# Fitting a helical minibinder to a PepSY domain protein

A surface built mostly from β-strands poses a mixed chemical problem. At this site, leucine, valine and methionine side chains lie among charged groups and exposed backbone. A binder has to cover the nonpolar patches while leaving each polar group with a partner or with access to water.

The target is a PepSY domain-containing protein from Methylophilaceae, and the binder is a helical minibinder of 75 residues. All structures and effects on binding described here come from computer predictions, and none is measured.

Target sequence: MKSLKLAIFTFFIIFSIHAHARSAVPLINHDSISIVASEGKTLEASQVKQAIEIAARSRDWTVSNLDNGKLVARIVVRNKHTVMVEIGYDASHYSINYLDSVNMKYEVKNGQALIHPSYNKWVDFLKDSINSELSRL

Starting binder sequence: SEEERRRNYLRARRLLGQLREIVRTGDSLSPFVTLYRQLIAAANLSGNKEFQRESREVRAALAAMLDADDARRAA

Predicted starting complex, target first:
């Protein structure tokens, strides 16, 4: 009985620590992601754009075009979290950079942008979807 | 510094006014996004939390512009 009570107590302490440790983390921007093309292949910027649009929309992001050729992708999660990113691209690289968010605990402390960990995860899912779509070209 | 925060506060006030004017006149998405990014940066550096509330209208306008552009391209 004593060892079981200690194990249960330890479990709750670890769980509580993990809950409190889910505070803001450094926001990760992706300033330049290399597009890996098969040897001998050359992608057009229009193919890259289309792959980004397809990948983003398949993950429930809306995608808008800017006059400068960049894209804005926006997602609403669980009807309360909003994330907007700006996506730049060319034939050999693309970028995903923070634009704005709602209910993501964004703040700047000592010159460092901090945000809810889910932002970095959702952007990683978007990045992986884009890379997967690009690999089919 | 206090001087840097004040400079960014004044910059954010000016940018917010410019964005409100674009909302009123119905100008295009790209200039709006450019100024909006500058507003968010200046507001954060000012340390003034009132900008989150005061920018609500401009943020809603941006979301509407983005949704309209996406819908147009889906057609």
């Amino acid at each position: 009985m004593k060892s079981l009570k200690l194990a249960i107590f330890t479990f709750f302490i670890i769980f509580s620590i993990h809950a409190h440790a889910r505070s803001a983390v450094p926001l990760i921007n992706h300033d330049s992601i290399s597009i890996v093309a098969s040897e001998g292949k050359t992608l057009e910027a229009s193919q890259v754009k289309q792959a980004i649009e397809i990948a983003a929309r398949s993950r429930d992001w809306t995608v808008s075009n800017l006059d400068n050729g960049k894209l804005v992708a926006r997602i609403v999660v669980r009807n309360k979290h909003t994330v907007m990113v700006e996506i730049g691209y060319d034939a050999s690289h693309y970028s995903i950079n923070y634009l704005d968010s709602v209910n993501m605990k964004y703040e700047v402390k000592n010159g460092q942008a901090l945000i809810h960990p889910s932002y970095n995860k959702w952007v990683d899912f978007l990045k992986d979807s884009i890379n997967s779509e690009l690999s089919r070209l | 510094s206090e001087e840097e925060r004040r400079r960014n506060y004044l910059r954010a006030r000016r940018l917010l006014g410019q964005l409100r004017e674009i909302v009123r006149t119905g100008d295009s998405l790209s200039p709006f996004v450019t100024l909006y990014r500058q507003l968010i940066a200046a507001a954060n550096l000012s340390g003034n939390k009132e900008f989150q509330r005061e920018s609500r209208e401009v943020r809603a306008a941006l979301a509407a512009m983005l949704d309209a552009d996406d819908a147009r391209r889906a057609a």

Each variant is made from the working design, the best so far, and compared with it. Substitutions are always in the binder.

## Helix 3 near the target's Asp100

Glu50 and Gln52, in the binder's helix 3, make no steady contact with the target. What do E50D and Q52R do together?

Result: The predicted effect is positive, and both substitutions enter the working design. Arg52 forms a salt bridge with the target's Asp100, hydrogen-bonds to the backbone of Ser101 and packs against Tyr106, while Asp50 stays out of contact. The binder's Tyr36 shifts from the target's Asp100 to Leu99. Arginine's reach and charge offer a likely explanation, although the two substitutions are not tested separately.

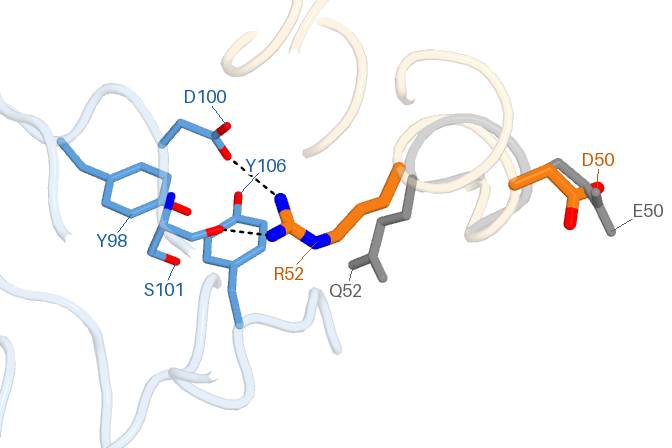
Q52R and E50D near the target's Tyr98, Asp100, Ser101 and Tyr106, with the old binder laid onto the new pose; old side chains are gray, new ones orange and target residues blue. Throughout, dashed lines are the polar contacts of just the one model drawn; the description keeps to bonds found in a majority of the models.

The binder's Arg52 now touches the target's Asp100, Ser101 and Tyr106. How does R52W, which brings a large aromatic ring, compare?

Result: It ranks far lower, and no reliable complex is predicted. Tryptophan cannot form the salt bridge. Since the starting design docks with a neutral glutamine here, the ring's rigid bulk may also be a problem.

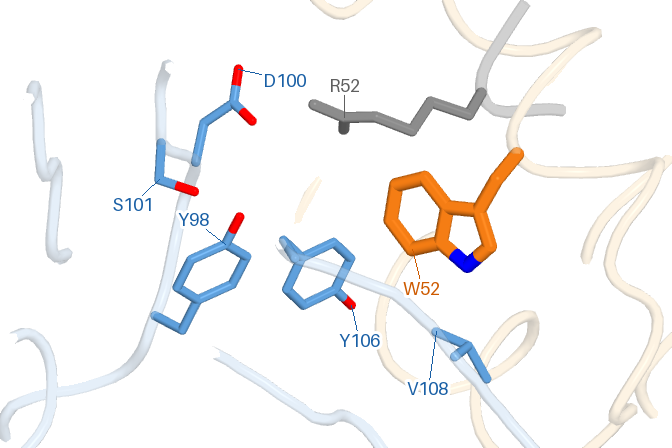
R52W with the target's Tyr98, Asp100, Ser101, Tyr106 and Val108.

## Along the target's strands and adjoining loop

Ser30, in the binder's helix 2, lies against the target's Leu66 and Asp67 and hydrogen-bonds to the backbone of Asn68. What follows from S30N?

Result: The substitution is predicted to diminish binding sharply, leaving the binder without a well-defined placement. Asparagine can also form hydrogen bonds, but its larger amide may not fit so close to the target's loop.

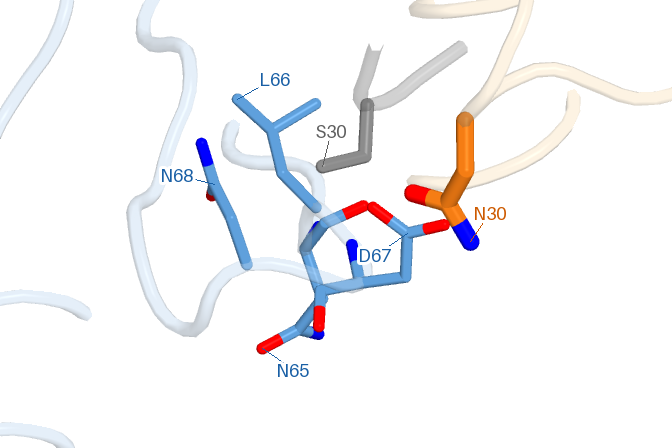
S30N beside the target's Asn65, Leu66, Asp67 and Asn68.

In helix 3, the binder's Arg59 packs against the target's Asp100 and forms a salt bridge with it. The binder's Asp70 touches the target's Thr62 and, in this model, pairs with Arg74. What is the effect of R59E with D70N?

Result: The predicted effect is strongly negative, with no trustworthy docking. Glu59 would bring a negative charge toward the target's aspartate, and Asn70 gives up the charge needed for its salt bridge. Either or both could be responsible.

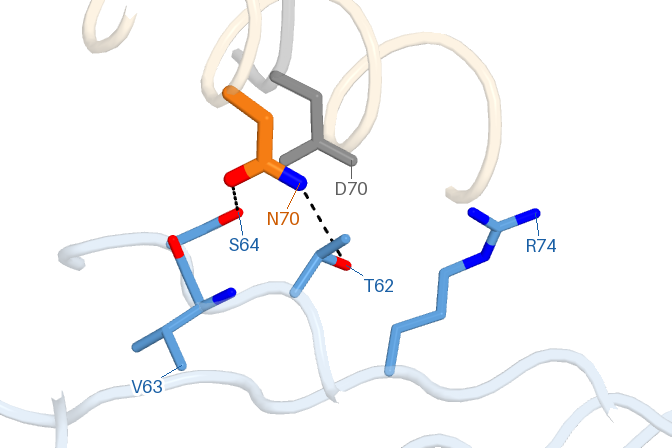
D70N near the target's Thr62, Val63, Ser64 and Arg74.

Farther along helix 3, the binder's Arg73 hydrogen-bonds to the backbone of the target's Val63. How does R73Y fare?

Result: This variant ranks much lower, and its position on the target is uncertain. A flexible arginine can bend toward exposed backbone in ways that a stiff ring may not, though one lost hydrogen bond hardly explains so large a drop.

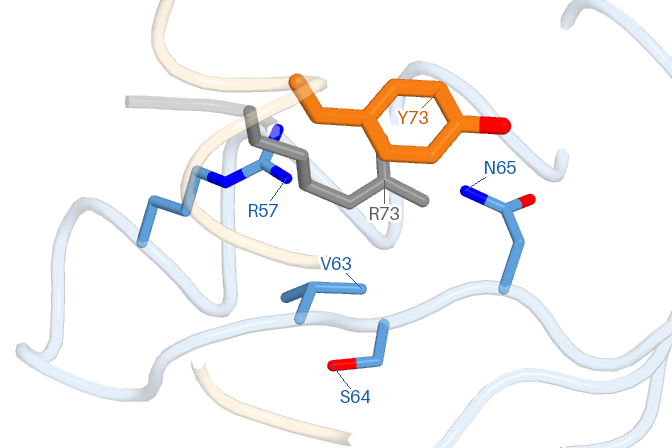
R73Y with the target's Arg57, Val63, Ser64 and Asn65.

The binder's Leu66, also in helix 3, rests on the target's Val72, Arg74 and Met84. What happens with L66E?

Result: L66E is predicted to be highly deleterious, and no convincing complex emerges. Although glutamate could in principle pair with the target's Arg74, pressing a charge against valine and methionine probably costs too much in lost hydration.

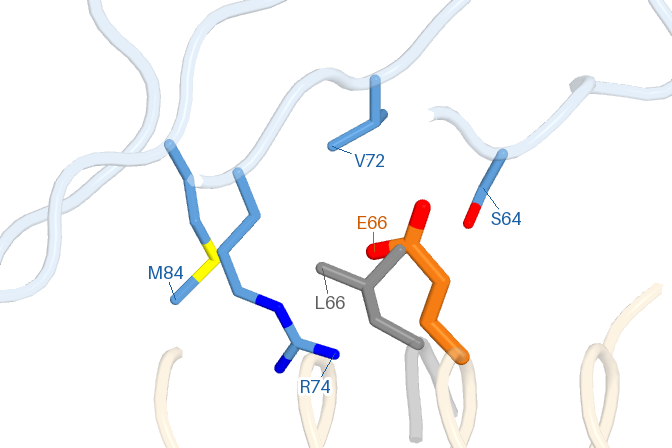
L66E, laid onto the earlier design's pose, with the target's Ser64, Val72, Arg74 and Met84.

Leu29, in the binder's helix 2, packs against the target's Leu66, while the binder's Arg73 bonds to the backbone of the target's Val63. What do L29G and R73M do in combination?

Result: Predicted binding is greatly diminished, and the binder finds no dependable placement. Glycine removes a nonpolar contact and tends to loosen helices, while methionine cannot donate arginine's hydrogen bond. Their shares of the loss cannot be separated.

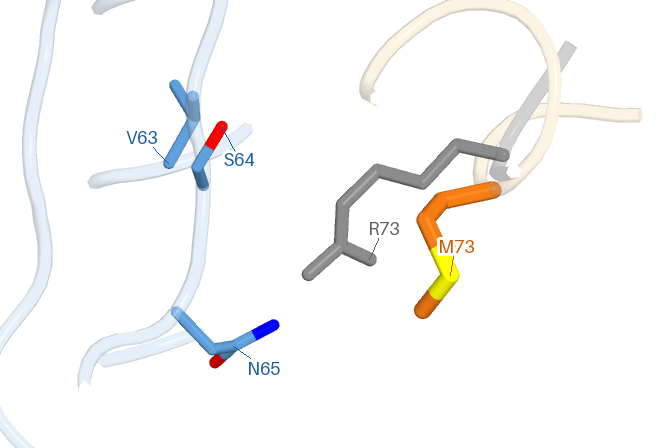
R73M near the target's Val63, Ser64 and Asn65.

## The rim and outlying positions

Neither Pro31 in the binder's helix 2 nor Ala60 in helix 3 touches the target consistently. What comes of P31V with A60E?

Result: The pair is predicted to boost binding and joins the working design. Neither new residue makes a steady contact, but the neighbouring Ser30 now hydrogen-bonds to the target's Asp67 through both backbone and side chain, giving up its bond to Asn68. Replacing proline may let this end of the helix settle differently, although a contribution from Glu60 cannot be excluded.

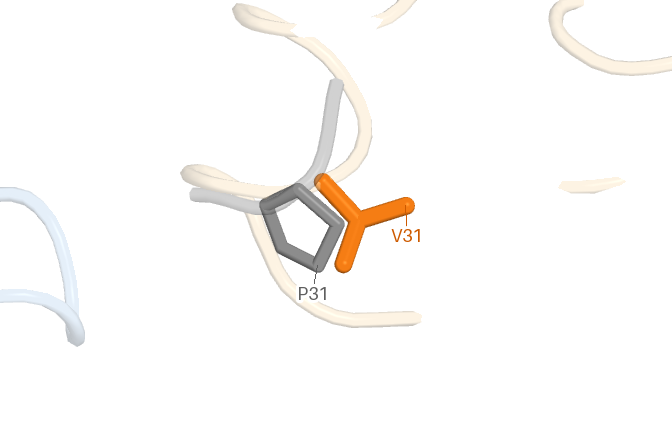
P31V, with no target residue close enough to be drawn.

The binder's Asp69 touches the target's Ser64 and bonds to the backbone of Asn65. Its neighbour Asp70 now pairs with the target's Arg57, touches Thr62 and bonds to the backbone of Val63. How does D69T with D70W compare?

Result: The change is predicted to be roughly neutral, so the aspartates stay. Thr69 only grazes the target's Ser64 and Asn65, and Trp70 only brushes Arg57, Val63 and Ser64. The original polar contacts may add little net stability, perhaps because water competes for them. This also hints that R59E matters more than D70N in their earlier pairing.

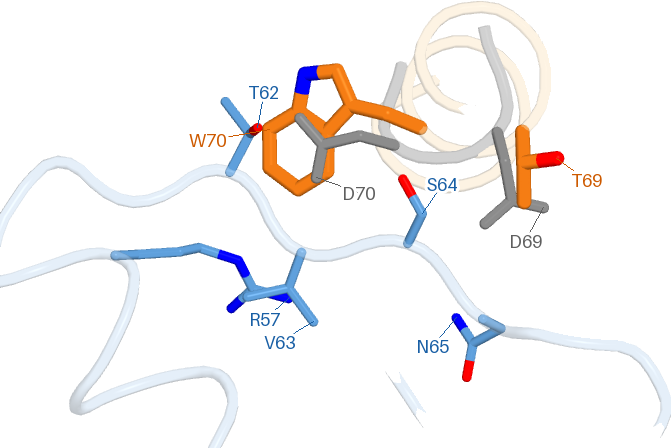
D69T and D70W with the target's Arg57, Thr62, Val63, Ser64 and Asn65.

The binder's Leu29 rests on the target's Leu66. The binder's own Leu66 packs against the target's Ser64 and Val72, with a backbone hydrogen bond to Ser64. What do L29V and L66Y produce?

Result: The variant ranks far lower and yields no credible bound arrangement. Valine may be too short for one patch, tyrosine too large for the other, or both.

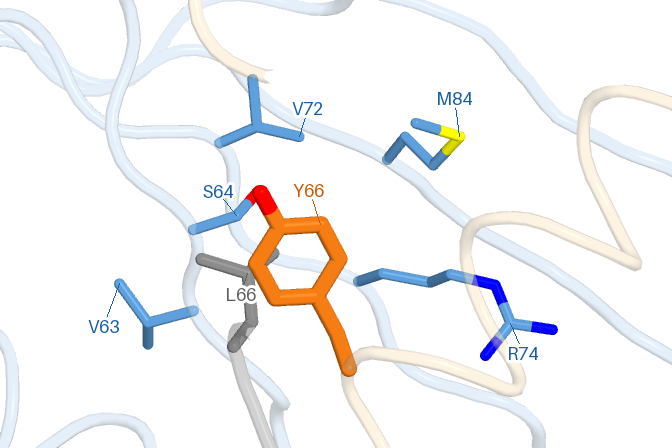
L66Y with the target's Val63, Ser64, Val72, Arg74 and Met84.

Ser28, in the loop before the binder's helix 2, hydrogen-bonds to the target's Asp67, and the binder's Leu29 contacts the target's Leu66. What is the effect of S28E with L29V?

Result: The predicted effect is strongly negative. Glu28 sits near the like charge of the target's Asp67, and Val29 scarcely reaches the target's Asn65 and Leu66. The binder's Ser30 also loses its backbone bond to that aspartate. Repulsion and poorer packing probably both contribute, but neither is isolated.

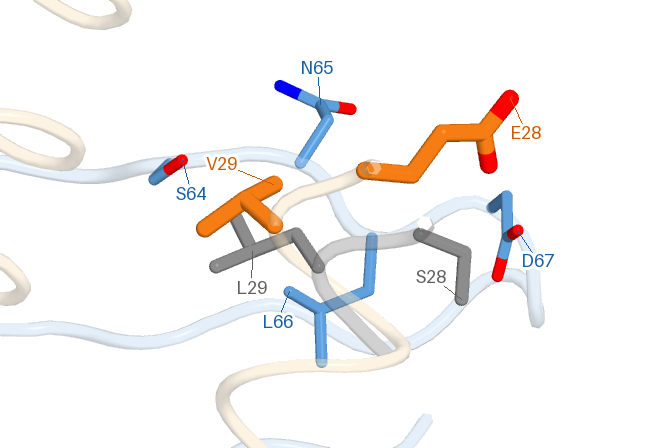
S28E and L29V beside the target's Ser64, Asn65, Leu66 and Asp67.

## Helix 2 and its neighbours across the site

Val33, in the binder's helix 2, packs against the target's Leu66 and Leu99. The binder's Arg52 pairs with the target's Asp100 and bonds to the backbone of Ser101. How do V33T and R52D fare?

Result: Together they are predicted to be very deleterious. Thr33 keeps both leucine contacts and adds a hydrogen bond to the target's Glu86, while Asp52 makes no lasting contact. The binder's Arg59 pairs with the target's Asp100, but its Leu29 loses its packing. Reversing the charge at position 52 is a plausible cause, though placing a hydroxyl among leucines may also carry a cost.

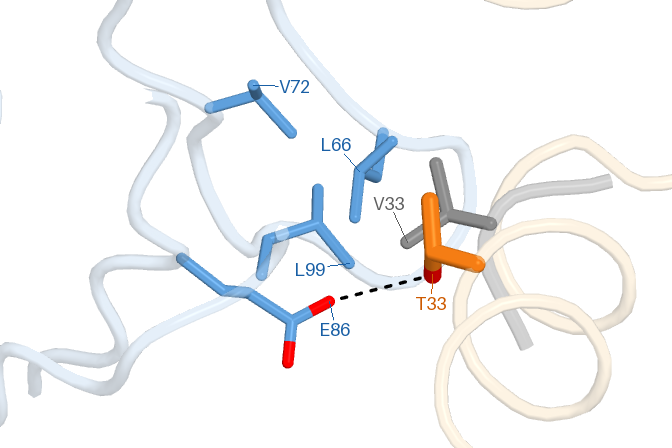
V33T with the target's Leu66, Val72, Glu86 and Leu99.

Ile40, in the binder's helix 2, makes only glancing contact with the target's Asp100. What does its isomer do in I40L?

Result: The substitution is predicted to be beneficial and is carried forward. Leu40 packs against the target's Asp100, and the binder's Arg37 gains a hydrogen bond to the backbone of the target's Tyr98. Leucine branches farther from the backbone, which probably improves its reach, and it generally suits helices better.

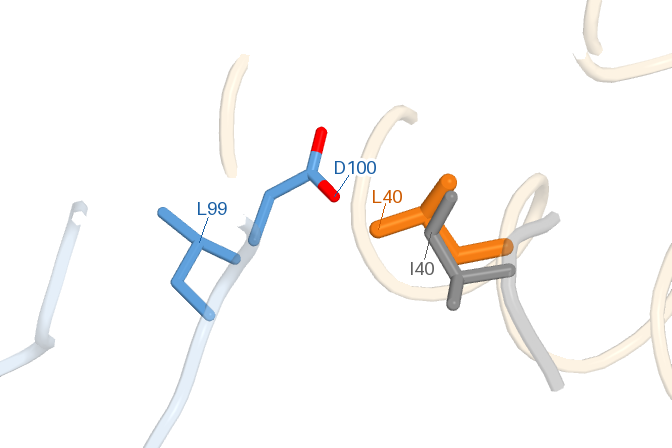
I40L near the target's Leu99 and Asp100.

Thr34, in the same helix, has no steady partner on the target. What happens when T34S removes a methyl group?

Result: The variant ranks higher and becomes the working design. Ser34 makes no steady contact either, and the rest of the interface looks unchanged, so the contacts do not explain the gain.

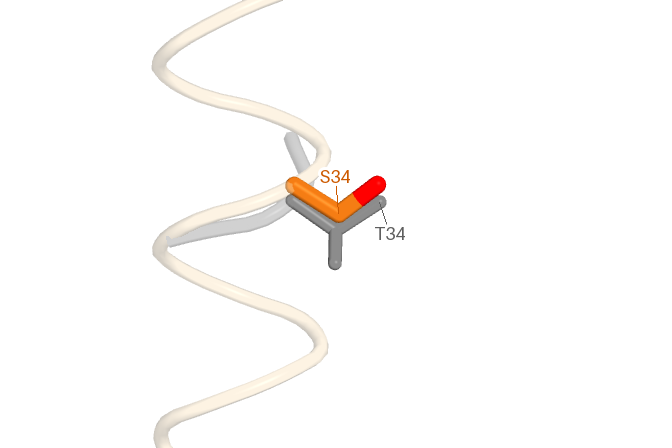
T34S, with no target residue near enough to be shown.

The binder's Leu29 still packs against the target's Leu66. How does L29K compare on its own?

Result: It is predicted to diminish binding substantially. Lys29 hydrogen-bonds to the backbone of the target's Asn65 in place of the leucine packing, and the binder's Leu66 loses its backbone bond to the target's Ser64. Together with the glycine and valine variants, this suggests that position 29 needs a full-sized nonpolar side chain.

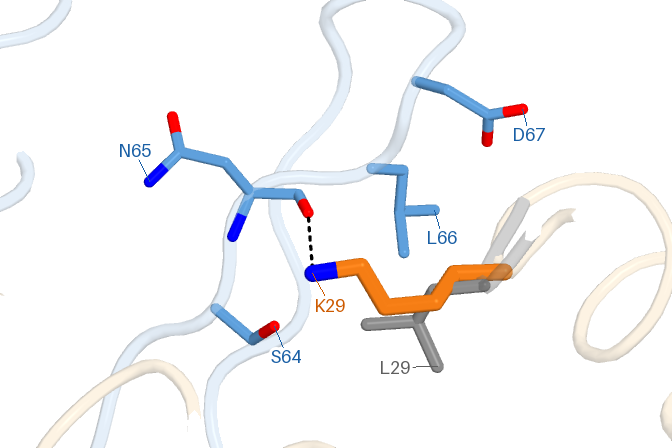
L29K with the target's Ser64, Asn65, Leu66 and Asp67.

In helix 3, the binder's Leu66 covers the target's Ser64 and Val72 and bonds to Ser64 through its backbone. What follows from L66T?

Result: The variant ranks much lower. Thr66 retains those contacts and even adds a hydrogen bond to the target's Arg74, while the binder's Asp70 stops packing on the target's Val63. The contacts alone do not explain such a drop. Threonine probably buries less nonpolar surface, and the glutamate and tyrosine variants are also consistent with a preference for leucine's size and character.

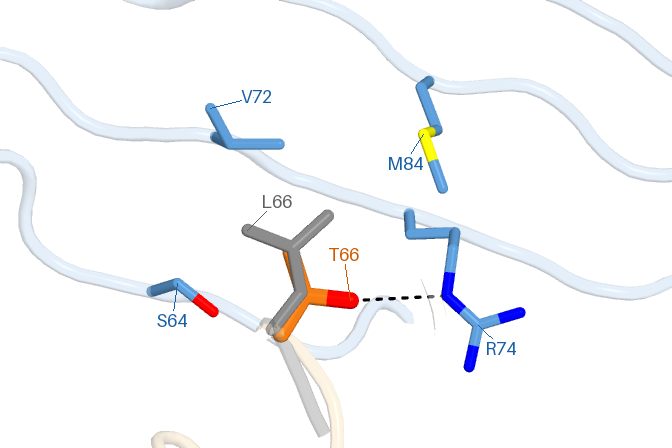
L66T with the target's Ser64, Val72, Arg74 and Met84.

The binder's Ser28 hydrogen-bonds to the target's Asp67. Its Arg37, in helix 2, pairs with the target's Glu86 and packs against Leu99. What is the effect of S28Y with R37K?

Result: The predicted effect is strongly negative. Tyr28 loses the hydrogen bond and hardly meets the target's Asp67, whereas Lys37 preserves both of arginine's contacts. Position 28 is therefore the likelier cause, in keeping with the S28E variant, but lysine could be a poorer partner too.

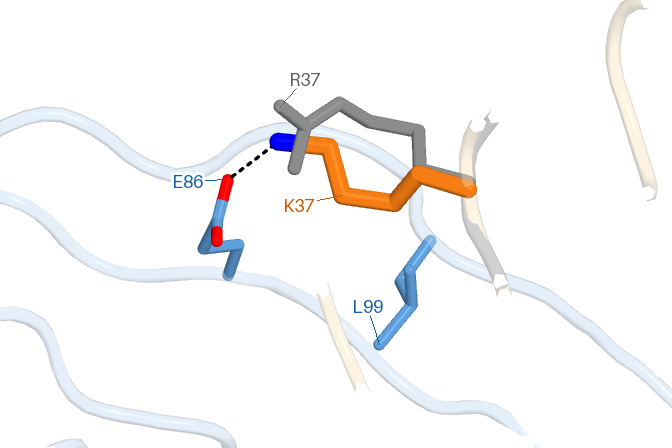
R37K with the target's Glu86 and Leu99.

Tyr36, in the binder's helix 2, packs against the target's Asp100 and hydrogen-bonds to it. What does Y36R do?

Result: It is predicted to be highly deleterious. Arg36 forms a salt bridge with the target's Asp100, but the binder's Arg52 loses its own, and the binder's Leu29 and Leu40 lose their packing. The new arginine appears to compete for an acid that already has a partner, while giving up the ring's contact.

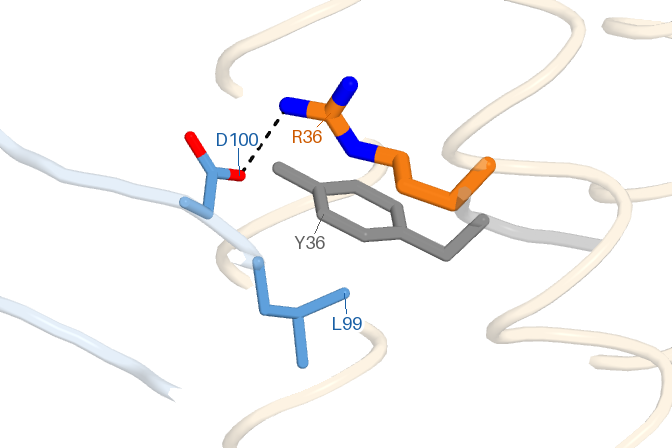
Y36R near the target's Leu99 and Asp100.

## The interface as a whole

The best design carries P31V, T34S, I40L, E50D, Q52R and A60E. It ranks far higher than the starting design, and its interface is predicted with confidence.

Final binder sequence: SEEERRRNYLRARRLLGQLREIVRTGDSLSVFVSLYRQLLAAANLSGNKDFRRESREVREALAAMLDADDARRAA

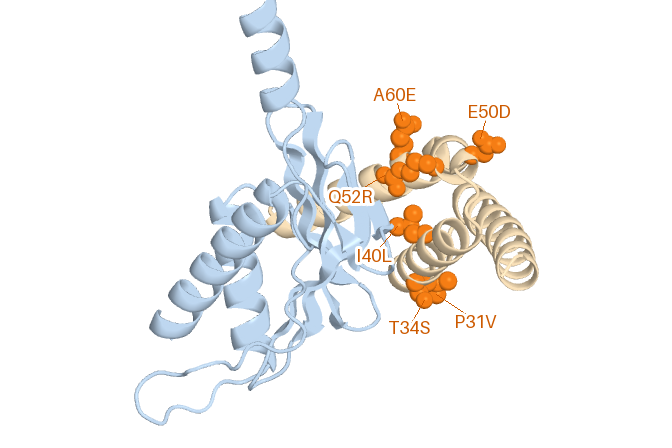
The whole final complex, with the target pale blue, the binder pale orange and side chains that differ from the start shown as orange spheres.

The predictions favor nonpolar side chains of matched size over the target's strands. The binder's Leu29 covers the target's Leu66, and its Leu66 covers the target's Val72, with the binder's Val33 and Leu62 extending the packing to the target's Leu99 and Met84. Variants with smaller, polar, charged or aromatic replacements at binder positions 29 or 66 all rank far lower, even when they add a hydrogen bond.

Around the target's Asp100, the favored arrangement is a salt bridge from binder Arg52, a hydrogen-bonding ring at position 36 and a leucine at 40. Binder Arg37 supplies the positive partner for the target's Glu86. At the target's Asp67 loop, the predictions favor small hydroxyl side chains, the binder's Ser28 and Ser30. They also favor keeping binder Arg73, while positions 69 and 70 appear more tolerant.

The changes to avoid, as far as the predictions go, are acids near the target's Asp67 or Asp100, extra bulk against its loop, and new polar bonds that come at the expense of existing packing.